User: The target is a bacterial cyclase: MALMLFSFEVDNYDEWKQLFDSDPGGRKSLAKGHRIFRSVDNPNEIFLSVEYASADDARTVLTRLQEAGVFQRFRPRLDPAITELAEEKTY

The starting minibinder is: RTAVEVMKDFFDEALEGKPPEAFSKYQSFMYEQIDKSDFSEEEKEELKQFIKDRIDELLEENQ

Co-folded model of the target and the binder:
């Protein structure tokens, strides 16, 4: 299980969401799910996580996103990171 | 703006940033993503035609 983490700022959330929903990286064939977070203090600051079965699947979609031109369009705050779960706890 | 208009702007920007030898691969890949999308069949045809027309225009500019 691998989680891809992004952070970036958008000019217009609804327009970004339309592009995201079009799935330019083809994530639906490999992703298990996603979460979109909007900063409370700046709702145009987006934190996105996408879950994949493996790091290799995450790398495949990352390459597709690069080829589609997604990162040319958005102002990155954090380079995309492929991560593994180290701990999960419920309180 | 509509979702189609947003996508056209995205495709235009992406194509302008690519060398001409990359256009065919980009077109094939984005046609696959358009086909898998939730756009209507009419919207899918419009987006595909836009990509084709824009590529043709850019190739003529290099003549």
């Amino acid at each position: 299980m691998a989680l891809m983490l992004f952070s970036f700022e958008v000019d217009n959330y609804d327009e970004w969401k339309q592009l995201f929903d079009s799935d330019p990286g083809g994530r639906k064939s490999l992703a298990k799910g996603h979460r979109i977070f909007r900063s409370v203090d700046n709702p145009n600051e987006i934190f996105l996580s996408v879950e994949y079965a493996s790091a290799d699947d995450a790398r495949t979609v990352l390459t597709r996103l690069q080829e589609a031109g997604v990162f040319q369009r958005f102002r990155p705050r954090l380079d995309p990171a492929i991560t593994e779960l180290a701990e999960e706890k419920t309180y | 703006r509509t979702a189609v208009e947003v996508m056209k702007d995205f495709f235009d920007e992406a194509l302008e940033g690519k060398p001409p030898e990359a256009f065919s691969k980009y077109q094939s890949f984005m046609y696959e993503q358009i086909d898998k999308s939730d756009f209507s069949e009419e919207e899918k045809e419009e987006l595909k035609q836009f990509i084709k027309d824009r590529i043709d225009e850019l190739l003529e500019e290099n003549q």

Expert: All structures and binding effects here are model predictions, not experimental findings.

User: Is it correct to say that R1Q+F10L is predicted to outperform the starting design?

Expert: Incorrect; it is predicted to underperform badly, with no reliable bound structure. In the starting design, our first reference, binder Arg1 forms a salt bridge with target Glu15, and helix 1's Phe10 rests against target Leu19, Pro24, Ala68, Gly69, Val70 and Arg73. Losing the charge or shrinking that hydrophobic side chain could be responsible.

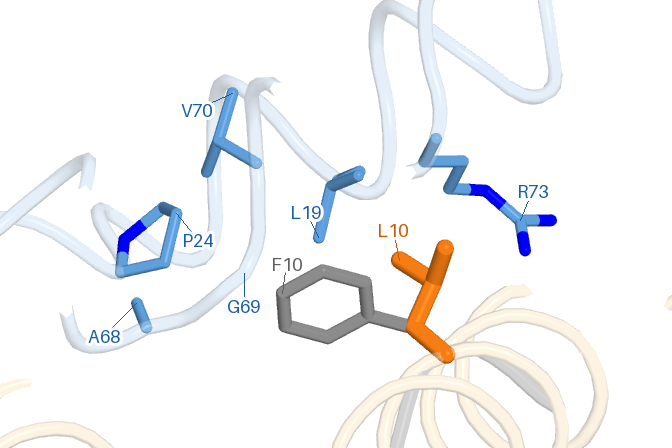
F10L laid onto the earlier pose, old side chain gray and new orange, with target residues including Leu19, Pro24 and Val70 in blue. Here and below, any dashes link polar atoms that lie close in one sampled model; the discussion ignores those that don't recur across predictions.

User: Would K25H be expected to outcompete the reference?

Expert: No, plausibly it would lose by a wide margin. Lys25, in binder helix 2, pairs with target Glu67. Histidine is shorter and mostly uncharged, so it probably cannot keep that salt bridge, and no convincing complex emerges.

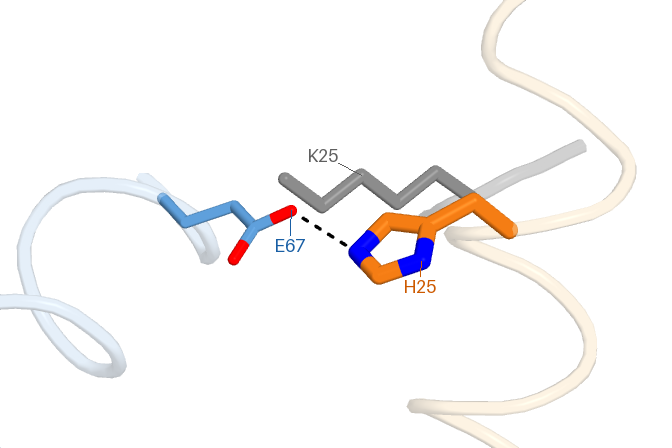
K25H beside target Glu67.

User: Does A3M+M30V bind more tightly in the model?

Expert: No; predicted binding is much weaker, and the binder's placement is uncertain. Binder Ala3 lies against target Gln18, and binder Met30 against target Pro24. Methionine may crowd the first spot, or valine may fall short at the second.

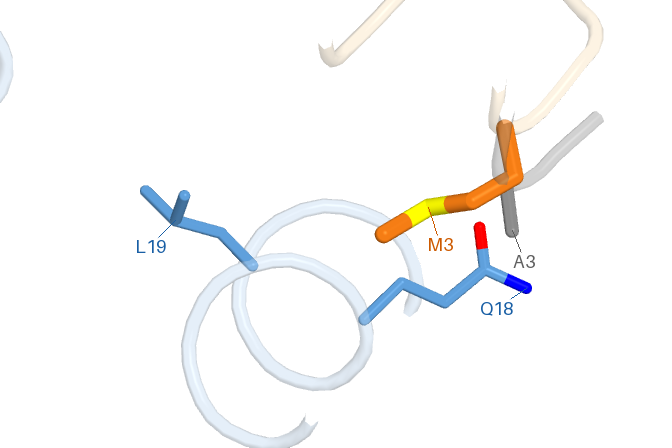
A3M near target Gln18 and Leu19.

User: Is the predicted interaction reinforced by Y26F?

Expert: Yes, likely reinforced, and this candidate becomes the reference. Tyr26, in binder helix 2, touches target Ala68 and hydrogen-bonds to its backbone. Phenylalanine keeps only the packing. Binder Phe10 also loses touch with Ala68 and Gly69, and binder Gln33 loses its bond to the target's Gly26 backbone, so the contacts don't explain the gain.

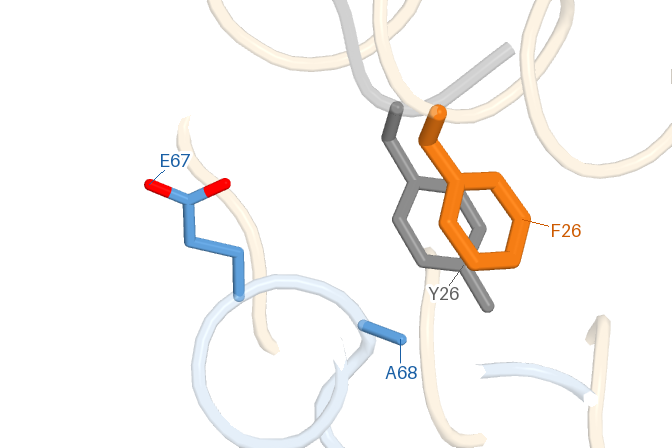
Y26F with target Glu67 and Ala68.

User: Is predicted binding lost with A14V?

Expert: Yes, it declines sharply, leaving no dependable binding mode. Ala14, in binder helix 1, only grazes target Ala68 and Gln72. Branched valine may not fit there, and it also suits a helix less well.

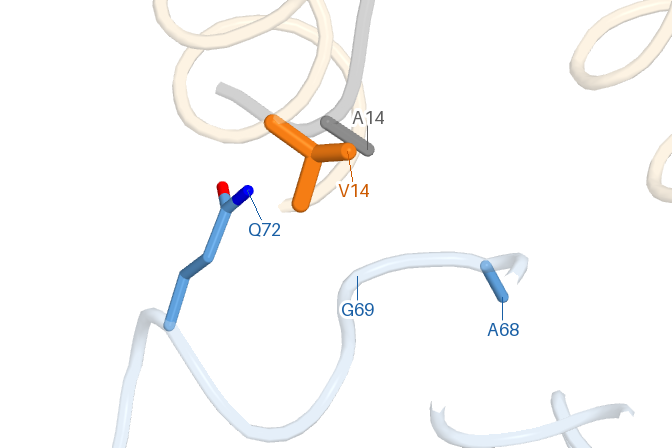
A14V near target Ala68, Gly69 and Gln72.

User: Is A3L+M30F expected to bind less well than the reference?

Expert: Yes, far weaker binding is predicted, without a settled complex. Leucine adds greasy bulk beside the target's polar Gln18, while a rigid ring replaces flexible methionine against target Pro24. Again both positions change together, so neither can be singled out.

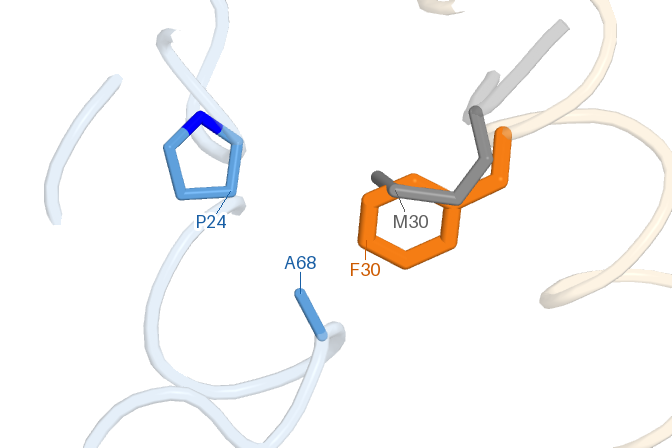
M30F near target Pro24 and Ala68.

User: Is it correct that F10I+F26D outperforms the reference in the predictions?

Expert: Incorrect; it is predicted to do far worse and finds no clear placement. Isoleucine removes the ring lying against target Leu19, Pro24, Val70 and Arg73, and aspartate puts a charge where binder Phe26 meets nonpolar target Ala68. Either could be costly.

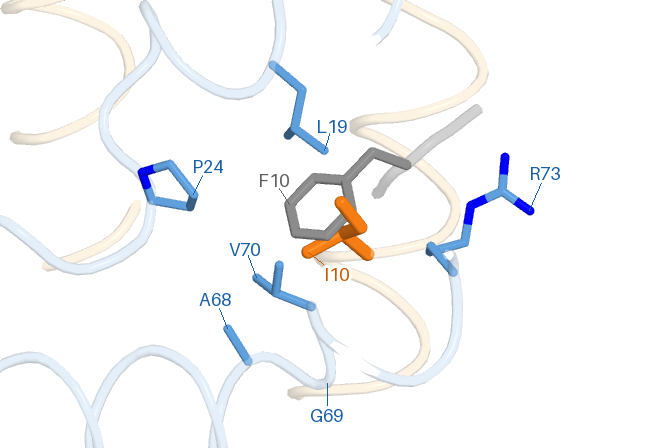
F10I among target residues including Leu19, Pro24, Val70 and Arg73.

User: Would F10W be expected to outcompete the reference?

Expert: No, plausibly it would lose heavily; the model cannot dock it with confidence. Tryptophan is still aromatic, but its double ring is probably too large or wrongly shaped for the space between target Leu19, Pro24, Val70 and Arg73.

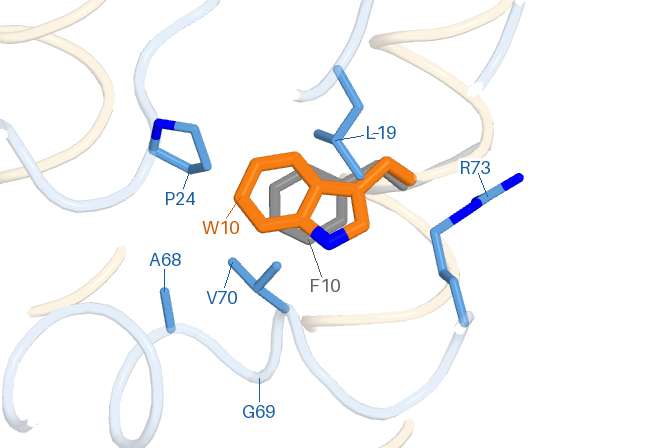
F10W among target residues including Leu19, Pro24, Val70 and Arg73.

User: Is A3N predicted to bind more tightly?

Expert: Yes, it is modelled as binding more tightly and becomes the reference, carrying Y26F along. Alanine merely touches target Gln18, whereas asparagine also hydrogen-bonds to it, and binder Met7 now reaches Gln18 too. Matching an amide with an amide probably helps.

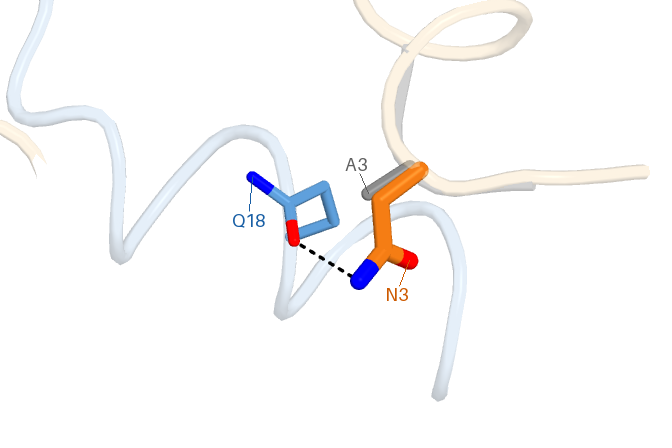
A3N beside target Gln18.

User: Is the modelled interaction reinforced by Q33H?

Expert: No, likely severely undermined, with no trustworthy bound arrangement. In the reference, Gln33 on binder helix 2 hydrogen-bonds to the backbone of target Asp23. Histidine's stiffer ring may be unable to meet that loop at the same angle.

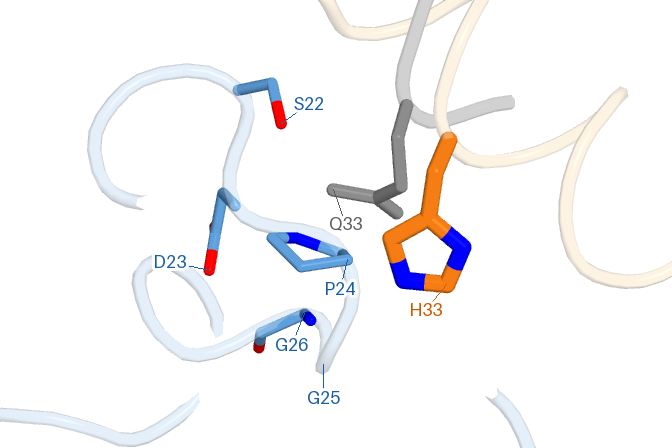
Q33H beside the target stretch from Ser22 to Gly26.

User: Is computed binding lost with F39W?

Expert: Yes, it declines. Phe39, in a binder loop, just brushes target Gln18. Tryptophan leans on target Ser22, but binder Met7 loses its contact with Gln18, suggesting that the larger ring disturbs nearby packing.

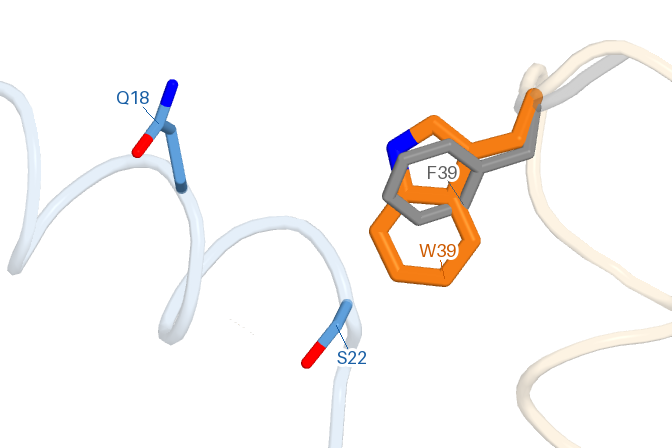
F39W near target Gln18 and Ser22.

User: Would E13Q be expected to bind less well?

Expert: No, comparable binding is predicted, and the reference stays. Glu13, in binder helix 1, forms a salt bridge with target Arg73, touches target Gln72 and makes a backbone hydrogen bond with it. Glutamine instead hydrogen-bonds to Arg73 and lies against it, apparently an even trade.

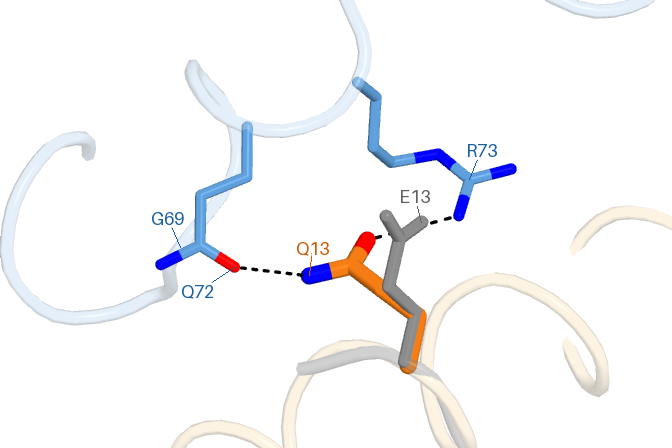
E13Q with target Gly69, Gln72 and Arg73.

User: Is it correct to expect F29M to outperform the reference?

Expert: Incorrect; predicted performance is on par, so it is not kept. Phe29, in binder helix 2, covers target Gly25, Gly26 and Arg64, while methionine retains only Arg64. Binder Gln33 swaps its hydrogen bond to target Asp23 for packing against Asp23 and Pro24. The ring itself seems dispensable.

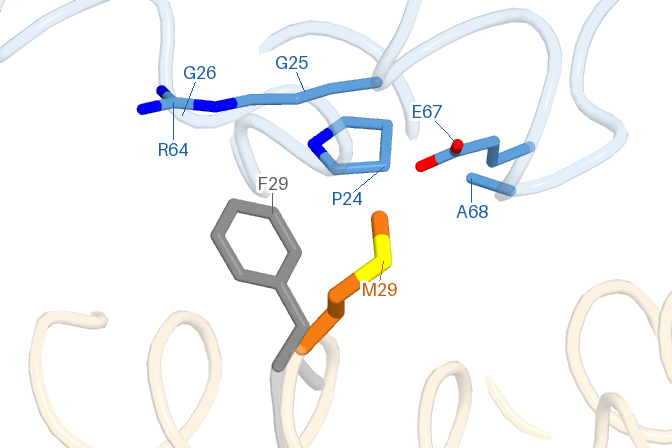
F29M near target residues including Gly25, Gly26 and Arg64.

User: Would A14I+F39S be expected to outcompete the reference?

Expert: No, plausibly it would lose by a lot. Ile14 presses on target Gly69, and Ser39 makes no lasting target contact. Binder Val6 gains target Leu19 and binder Glu13 shifts its packing from Gln72 to Arg73, but binder Met7 and Phe26 lose Gln18 and Ala68, respectively. Crowding at position 14 would echo A14V, though removing Phe39 may also matter.

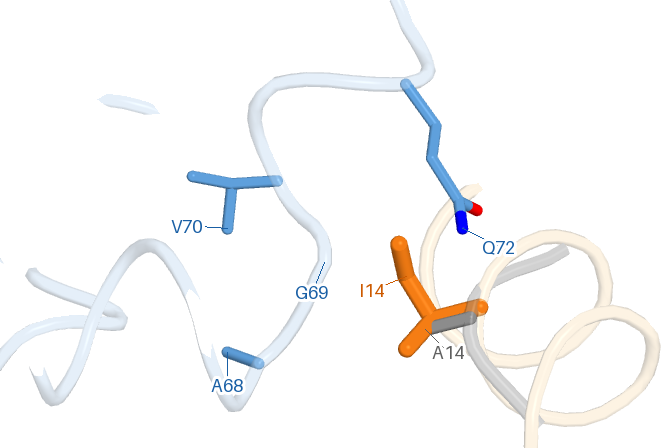
A14I near target Ala68, Gly69, Val70 and Gln72.

User: Does F10Y+E13Q bind more tightly in the model?

Expert: Yes, it is predicted to bind more tightly and becomes the reference. Tyr10 keeps phenylalanine's packing and adds a hydrogen bond to the backbone of target Ala68. Gln13 hydrogen-bonds to target Gln72, Arg73 and the Gly69 backbone, although binder Phe26 and Phe29 let go of Ala68 and Arg64, respectively. Since E13Q alone changes little, tyrosine probably drives the gain, perhaps in cooperation with glutamine.

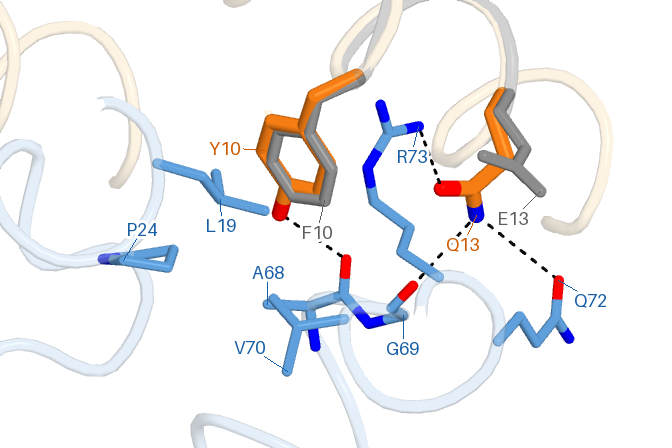
F10Y+E13Q with target residues including Ala68, Gly69, Gln72 and Arg73.

User: Is the predicted interaction reinforced by Y10A+K18V?

Expert: No, likely greatly undermined, with no credible complex. Alanine removes Tyr10's ring and hydroxyl, and valine cannot make the hydrogen bond from the binder's loop residue Lys18 to the target's Glu67 backbone. Their separate costs are unknown.

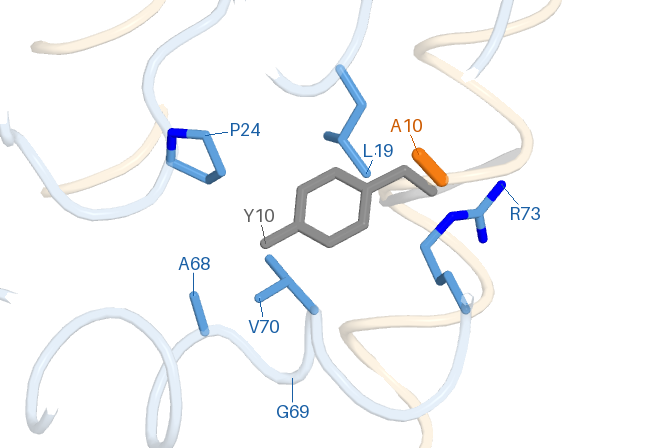
Y10A laid onto the earlier pose, among target residues including Leu19, Pro24, Ala68 and Val70.

User: Is modelled binding lost with Q13Y?

Expert: Yes, it declines steeply, and the binder has no well-defined position. A bulky ring probably cannot reproduce Gln13's hydrogen bonds to target Gly69, Gln72 and Arg73.

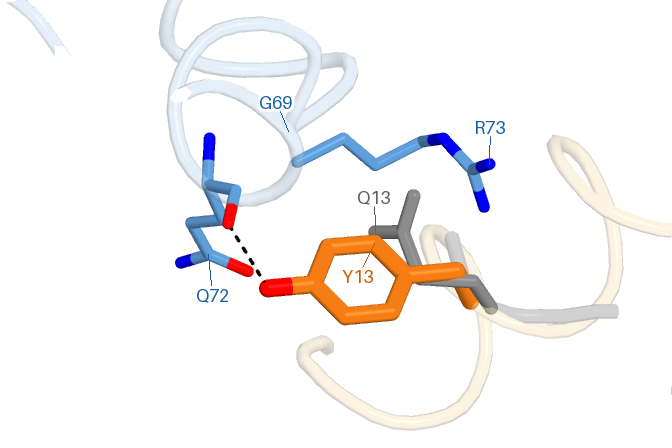
Q13Y near target Gly69, Gln72 and Arg73.

User: Which design is best overall?

Expert: The one carrying A3N+F10Y+E13Q+Y26F, which has a confidently modelled interface and is predicted to bind far better than the start.

Its sequence is: RTNVEVMKDYFDQALEGKPPEAFSKFQSFMYEQIDKSDFSEEEKEELKQFIKDRIDELLEENQ

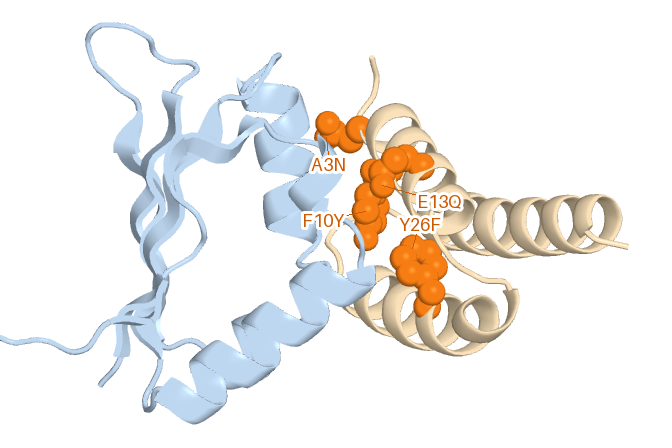
The final complex, target pale blue and binder pale orange, with side chains that differ from the start as orange spheres.

User: What does this target want from a binder?

Expert: On helix 1, the predictions favor a single aromatic ring at position 10 against target Leu19, Pro24, Val70 and Arg73, preferably tyrosine, which also bonds to the Ala68 backbone. They favor asparagine at 3 for target Gln18, glutamine or glutamate at 13 for Gln72 and Arg73, and small alanine at 14.

On helix 2, they favor lysine at 25 for target Glu67, phenylalanine at 26, and glutamine at 33 for the Asp23 backbone. Position 29 accepts phenylalanine or methionine.

The best design also keeps binder Arg1 and Asp9 in salt bridges with target Glu15 and Arg73, Lys18 bonded to the Glu67 backbone, and Val6, Met7 and Met30 as hydrophobic packing, though none of these is tested alone.

The predictions argue against tryptophan at 10 or 39, tyrosine at 13, branched side chains at 14, and histidine at 25 or 33. Aliphatic residues at 10 and larger hydrophobic ones at 3 also look unfavorable, but appear only alongside other substitutions.